Biochemist: The target is GSK3B-interacting protein, with this sequence: METDYNPMELSNMSGFEESSELNGFEGTEVKDMRLEAEAVVNDVLFAVKNMFVSKSLRCADDVAYINVETKERNRYCLELTEAGLRVVGHAFDQVEEHVQMPYHETVYSLLDTLSPAYREAFGNALLQRLEALKRDGQS

The starting minibinder is: SSAEEYIKRKKKEMIEKLKEIAKDEEFREQAEKMLEVLEQMNDEQFAQVIPWLGTYLEHMLKLLQ

The two are predicted to dock like this:
Amino acid sequence: METDYNPMELSNMSGFEESSELNGFEGTEVKDMRLEAEAVVNDVLFAVKNMFVSKSLRCADDVAYINVETKERNRYCLELTEAGLRVVGHAFDQVEEHVQMPYHETVYSLLDTLSPAYREAFGNALLQRLEALKRDGQS
Amino acid sequence: SSAEEYIKRKKKEMIEKLKEIAKDEEFREQAEKMLEVLEQMNDEQFAQVIPWLGTYLEHMLKLLQ
């Protein structure tokens, strides 16, 4: 439990305690990229093979990293900031200094670029879940 | 109950959005298949899919803009 906190996140966030005035609860405008990253993952999880917020790379109020494996079995590490999402690596938990990809405003736009069949795969994955749920999951 | 009213309202809203997507030639077949499956679901089953369907609808409607 020595690393129960993001190592002294207080020191990283000491410059803006404004979230206490915003009450830091759900329903307020929050610039916490960790929360945004979890929301991004939940938005598209069933349209990819695997996706999760990185626990190895430093996440903070202003930056989070998301690992994704597409249906094509390509792996990426994504960076999420105020500027949007971009690829920063081609393996889980990897930030490559030679990767210079543009930011996308939405995860949908980014996945469209990374996974050519994303549009159809996303809808088909959802359809499969709907049919499985209707049958009680004994497919 | 209020939970039952919420589910029925979401179902109506989401079905209407899905019908809008079905008007587009590129996505019509997929959307119509989803409508067919959703029509056969009871409210309990539908409640389980609300988050996933909501994400799909928001994604697809943005693509149609």

Where do they meet?

Structural biologist: On a mostly helical surface of the target, where F122, L126, L127, L130 and L133 form a hydrophobic strip bordered by charged residues such as R119, E120 and K134. The binder covers it with its second and third helices. Every structure and binding effect here comes from computation, with no measurement behind it.

Biochemist: Replacements are in the binder, and each design is compared with the running best. What does K33Q do?

Structural biologist: Predicted affinity is about the same, so the starting design stays. K33, in helix 2, rests against target L127. The variant has no reliable pose, leaving glutamine's contacts unknown.

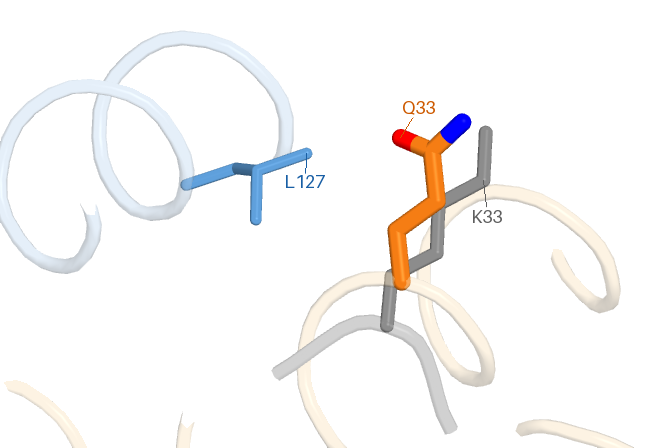
K33Q beside target L127, with the old side chain gray, the new one orange and target residues blue. These views use one predicted model apiece and draw its polar contacts as dashes; the text goes by what most predictions agree on, which may be fewer bonds.

Biochemist: And Q45E+W52M, in helix 3?

Structural biologist: Predicted affinity hardly moves, and neither is kept. Q45 hydrogen-bonds to the backbone of target K134, and W52 lies against R129. The new complex is too uncertain to show what replaces those contacts.

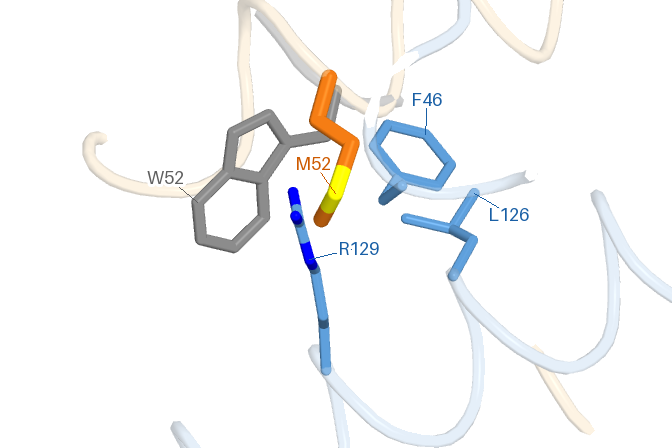
W52M laid onto the earlier pose, with target F46, L126 and R129.

Biochemist: What about L53I+Y56I?

Structural biologist: Predicted affinity holds level, so the running best stands. In helix 3, I53 meets target L126, which leucine only grazed. I56 keeps tyrosine's contacts with F122 and L126 but loses G123. Gains and losses may simply cancel.

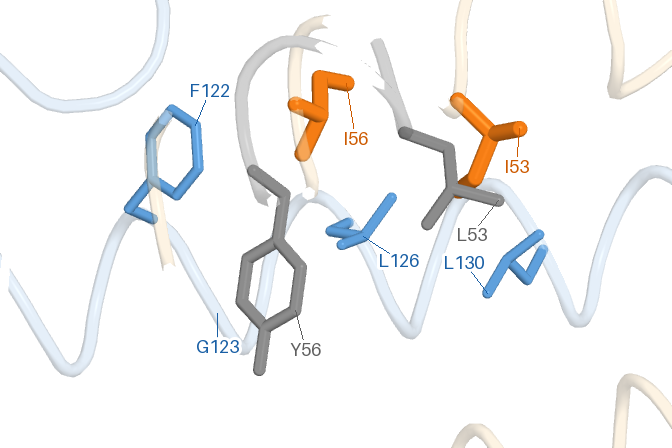
L53I+Y56I with target F122, G123, L126 and L130.

Biochemist: How does M34T fare?

Structural biologist: Predicted affinity decreases, and methionine stays. From helix 2, M34 spreads across target G123, L126, L127 and L130. The variant's pose is uncertain, but short, polar threonine probably cannot cover that greasy patch.

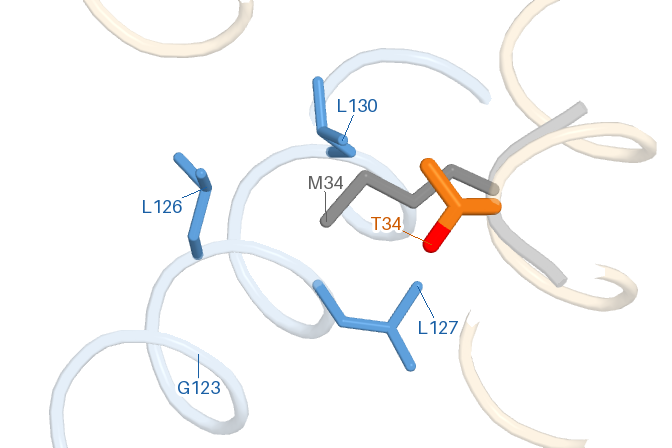
M34T with target G123, L126, L127 and L130.

Biochemist: What happens with H59L?

Structural biologist: There is no real change in predicted affinity, and it is not kept. This helix 3 position trades contact with target Y108 for Y118, apparently an even exchange of aromatic neighbours.

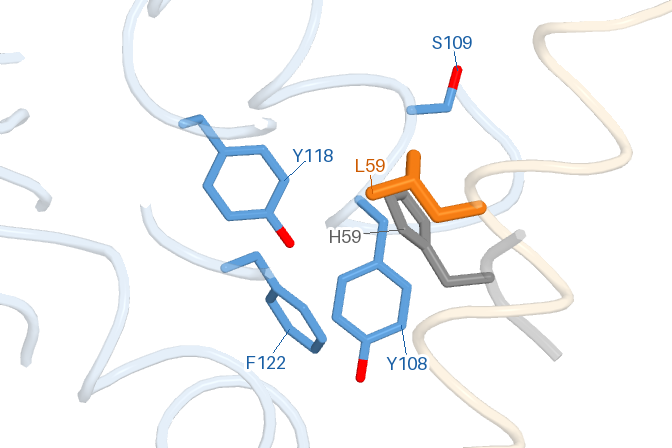
H59L with target Y108, S109, Y118 and F122.

Biochemist: And Q30Y, in helix 2?

Structural biologist: Predicted affinity is similar, so glutamine remains. Q30 touches target G123 and hydrogen-bonds to the E120 backbone. Tyrosine lies along E120, G123 and N124 and bonds to N124 instead, perhaps swapping one hydrogen bond for an equivalent one.

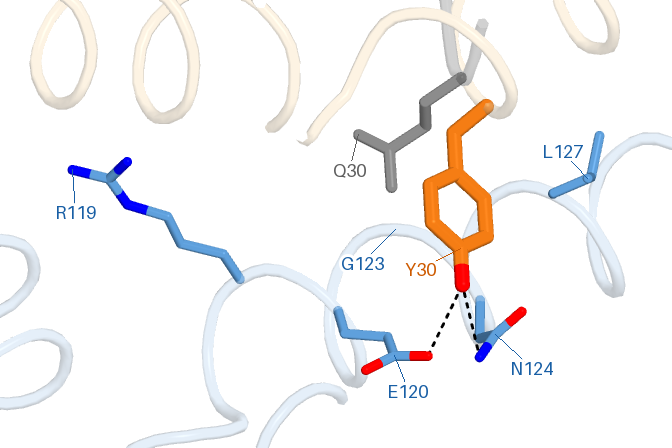
Q30Y with target E120, G123 and N124.

Biochemist: What comes of T55I+Y56E?

Structural biologist: Predicted affinity is essentially unchanged, and the pair is set aside. T55, in helix 3, brushes target Y108 and F122, while isoleucine finds no lasting contact. E56 loses G123 but still touches F122 and L126. Binder W52 gains contact with the target's leucines, which may compensate.

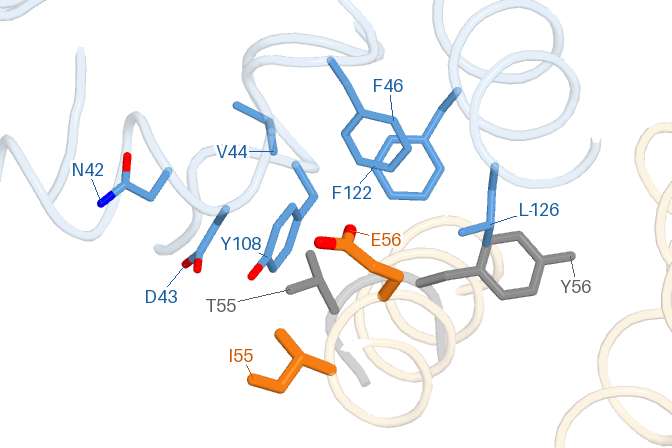
T55I+Y56E with target F46, Y108, F122 and L126.

Biochemist: And L38W+L53Y?

Structural biologist: Predicted affinity stays about where it is, as does the running best. L38, in helix 2, contacts target L130, and L53 skims L126. Without a dependable pose, it is unclear where the larger rings go.

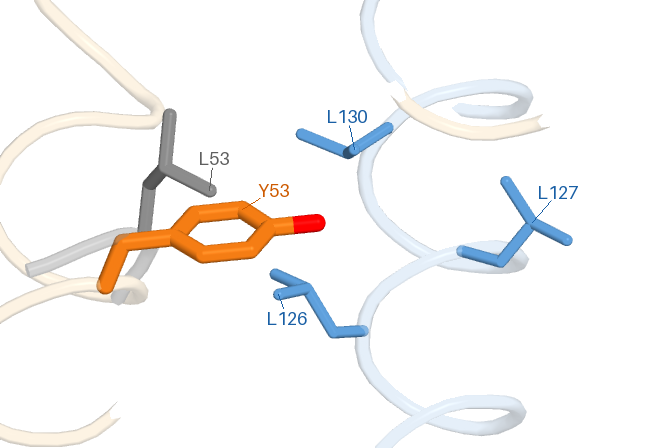
L53Y laid onto the earlier pose, with target L126, L127 and L130.

Biochemist: What does Q30N+L53K give?

Structural biologist: A decrease in predicted affinity, so both are dropped. The pose is unreliable. Asparagine may be too short for Q30's bond to target E120, or lysine may put a charge too near L126. This design cannot separate the two.

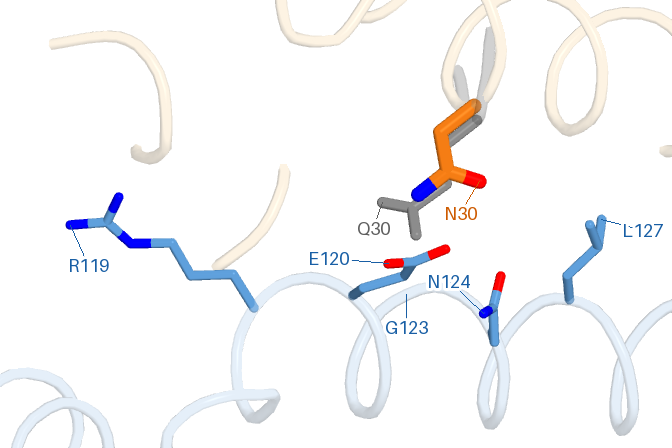
Q30N laid onto the earlier pose, with target E120, G123 and N124.

Biochemist: How about Q30R+H59Q?

Structural biologist: Predicted affinity increases, making this the running best. R30 keeps the contact with target G123, forms a salt bridge with E120 and hydrogen-bonds to N124. Q59 retains Y108, reaches D112 and hydrogen-bonds to Y118. Both seem well matched to the polar rim, and either could supply the gain.

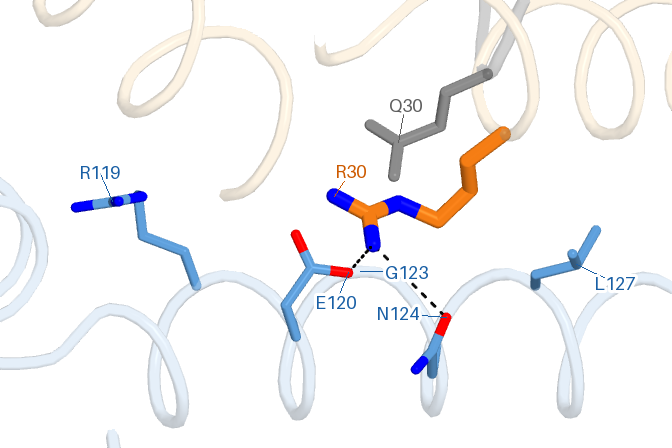
Q30R with target E120, G123 and N124.

Biochemist: On that background, Q45R+V49Y?

Structural biologist: Predicted affinity decreases sharply, and both are discarded. Q45 now bonds to the backbone of target L133, and V49, further along helix 3, sits against L130 and L133. No trustworthy pose emerges. Tyrosine might crowd those leucines, or arginine might be repelled by K134.

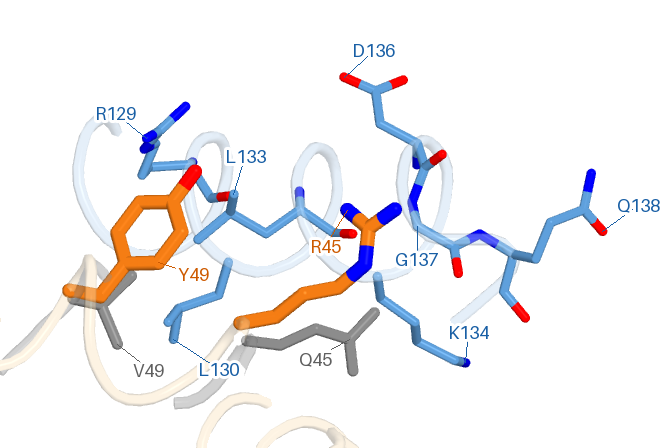
Q45R+V49Y laid onto the earlier pose, with target L130, L133 and K134.

Biochemist: What about W52M+E58Y?

Structural biologist: Predicted affinity increases, and both join the running best. Here W52 touches target F122, A125, L126 and R129, and methionine keeps all but R129. Position 58, in helix 3, has no stable target contact before or after. Flexible methionine may fit better, but the contacts don't explain the gain, and W52M gave none earlier alongside Q45E.

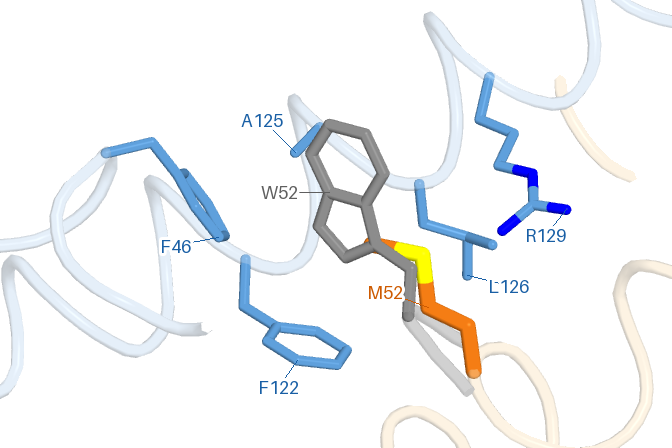
W52M with target F46, F122, A125, L126 and R129.

Biochemist: And P51N?

Structural biologist: There is a large decrease in predicted affinity, so proline stays. P51 makes no persistent target contact, and the variant cannot be placed reliably, so contacts offer no explanation. Proline restricts the backbone and may shape helix 3 so that its neighbours face the target.

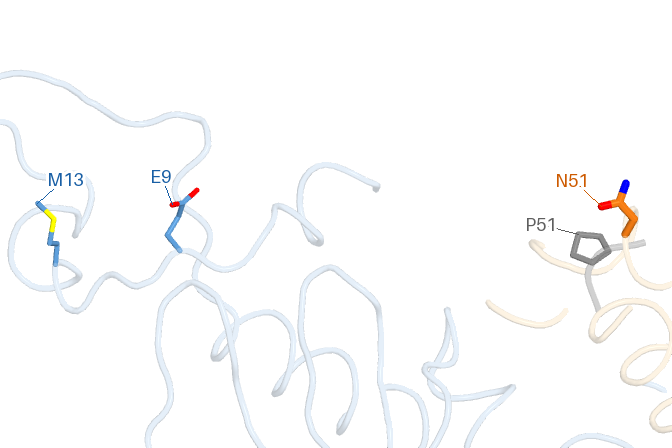
P51N with target E9 and M13.

Biochemist: What does Q40E+T55I do?

Structural biologist: Predicted affinity increases, and this becomes the running best. In helix 2, Q40's hydrogen bond to target K134 becomes a salt bridge from E40. I55 contacts Y108 and F122, as threonine does on this background, but offers those rings a more hydrophobic surface. Either could help; they are not separated.

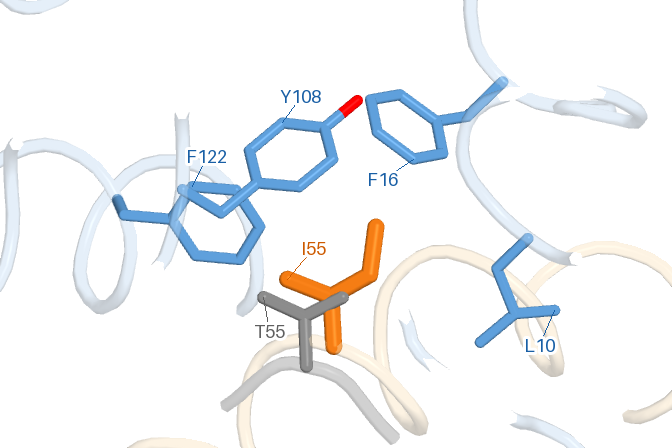
T55I with target L10, F16, Y108 and F122.

Biochemist: And R30D+Y58M?

Structural biologist: Predicted affinity decreases, so neither is carried forward. Aspartate loses arginine's contacts with target E120, G123 and N124, and carries the same charge as E120. M58 picks up Y108. The loss at position 30 is the likelier cause, though it is not isolated.

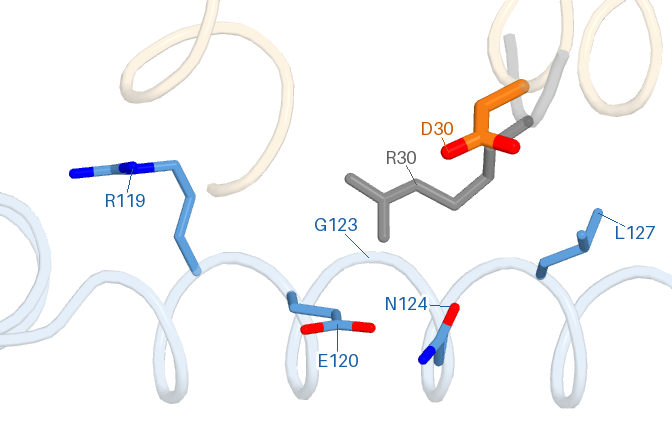
R30D with target E120, G123 and N124.

Biochemist: What about Q45E alone?

Structural biologist: Predicted affinity barely shifts, and glutamine stays. Glutamate cannot donate the hydrogen bond to the backbone of target L133, and only brushes L133 and G137. That bond therefore seems to contribute little.

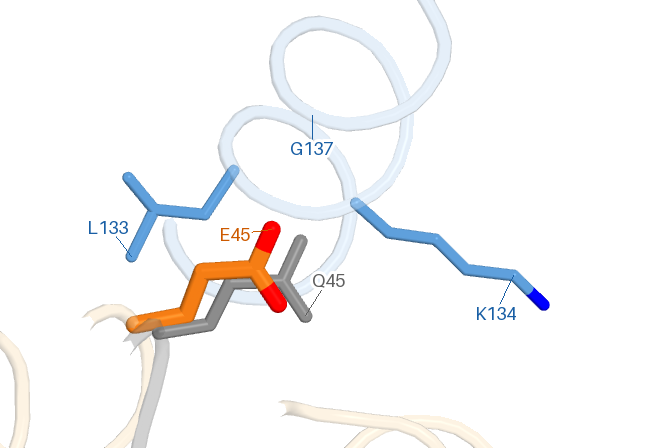
Q45E with target L133, K134 and G137.

Biochemist: And Q48E+P51N?

Structural biologist: Predicted affinity decreases steeply, and the running best stands. Q48, in helix 3, touches target L133 and has a backbone hydrogen bond with R129. The variant's pose is uncertain. P51N alone already causes a large drop, so this says little about glutamate.

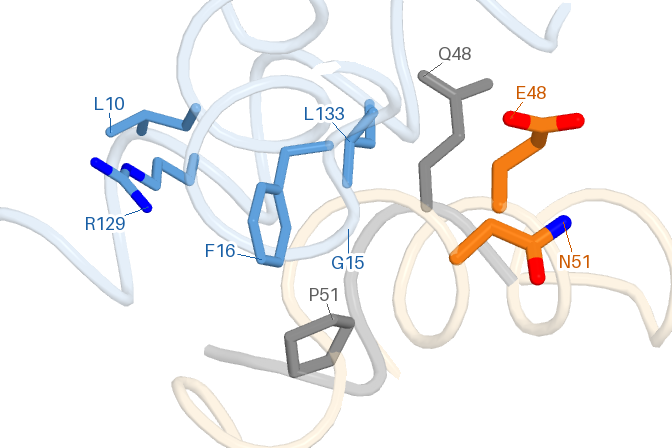
Q48E+P51N with target F16, R129 and L133.

Biochemist: How does R30A+Q48K come out?

Structural biologist: With a decrease in predicted affinity, so both are left behind. Alanine loses arginine's hold on target E120, G123 and N124. K48 keeps L133 but loses the bond with R129. Either may matter, although every design with a short residue at 30 has fared worse.

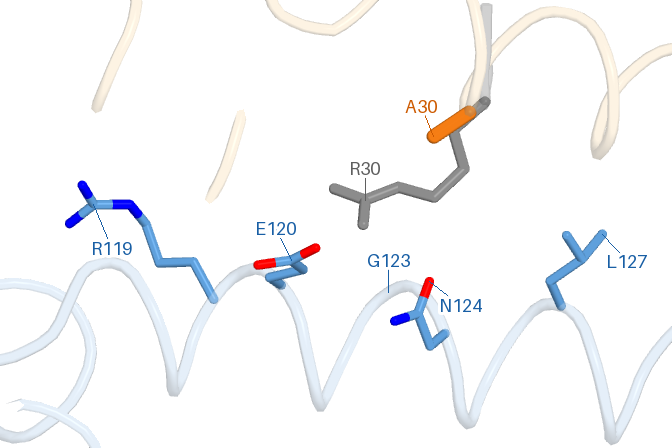
R30A with target E120, G123 and N124.

Biochemist: And L63R?

Structural biologist: Predicted affinity increases, and arginine enters the running best. Near the end of helix 3, L63 leans on target R119. Arginine keeps that contact and adds a salt bridge to D112, which apparently outweighs the like charge of R119. Binder Y58 also gains contact with S109, and Q59 with Y118.

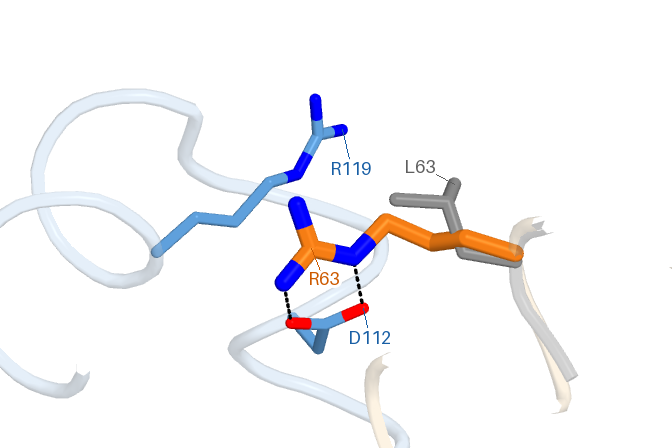
L63R with target D112 and R119, the old binder laid onto the new pose.

Biochemist: Which design is best overall?

Structural biologist: That one, carrying Q30R+Q40E+W52M+T55I+E58Y+H59Q+L63R. Its modelled interface is confident, and predicted affinity increases greatly over the start. Its sequence is: SSAEEYIKRKKKEMIEKLKEIAKDEEFRERAEKMLEVLEEMNDEQFAQVIPMLGIYLYQMLKRLQ

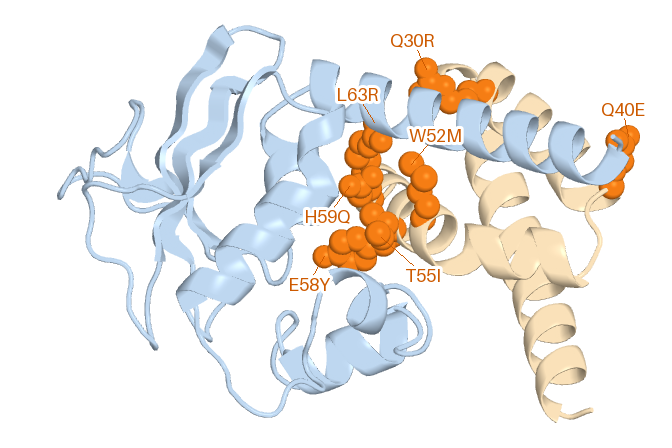
The final complex, target pale blue and binder pale orange, with side chains that differ from the start as orange spheres.

Biochemist: So what does this target want from a binder?

Structural biologist: The predictions favor a hydrophobic centre with a complementary polar rim. Binder M34, V37, L38, M41 and V49 gather around target L130, with a long nonpolar side chain preferred at 34. M52, I55 and Y56 cover F122 and its neighbours, though 56 tolerates quite different residues.

At the rim, they favor arginine at 30 for target E120, glutamate at 40 for K134, glutamine at 59 for Y118 and arginine at 63 for D112. Of those, only the gain at 63 is isolated.

They argue against threonine at 34 and especially asparagine in place of P51, despite its lack of steady contact. Short or acidic residues at 30, and the combination Q45R+V49Y, also look best avoided, although that evidence comes from paired replacements.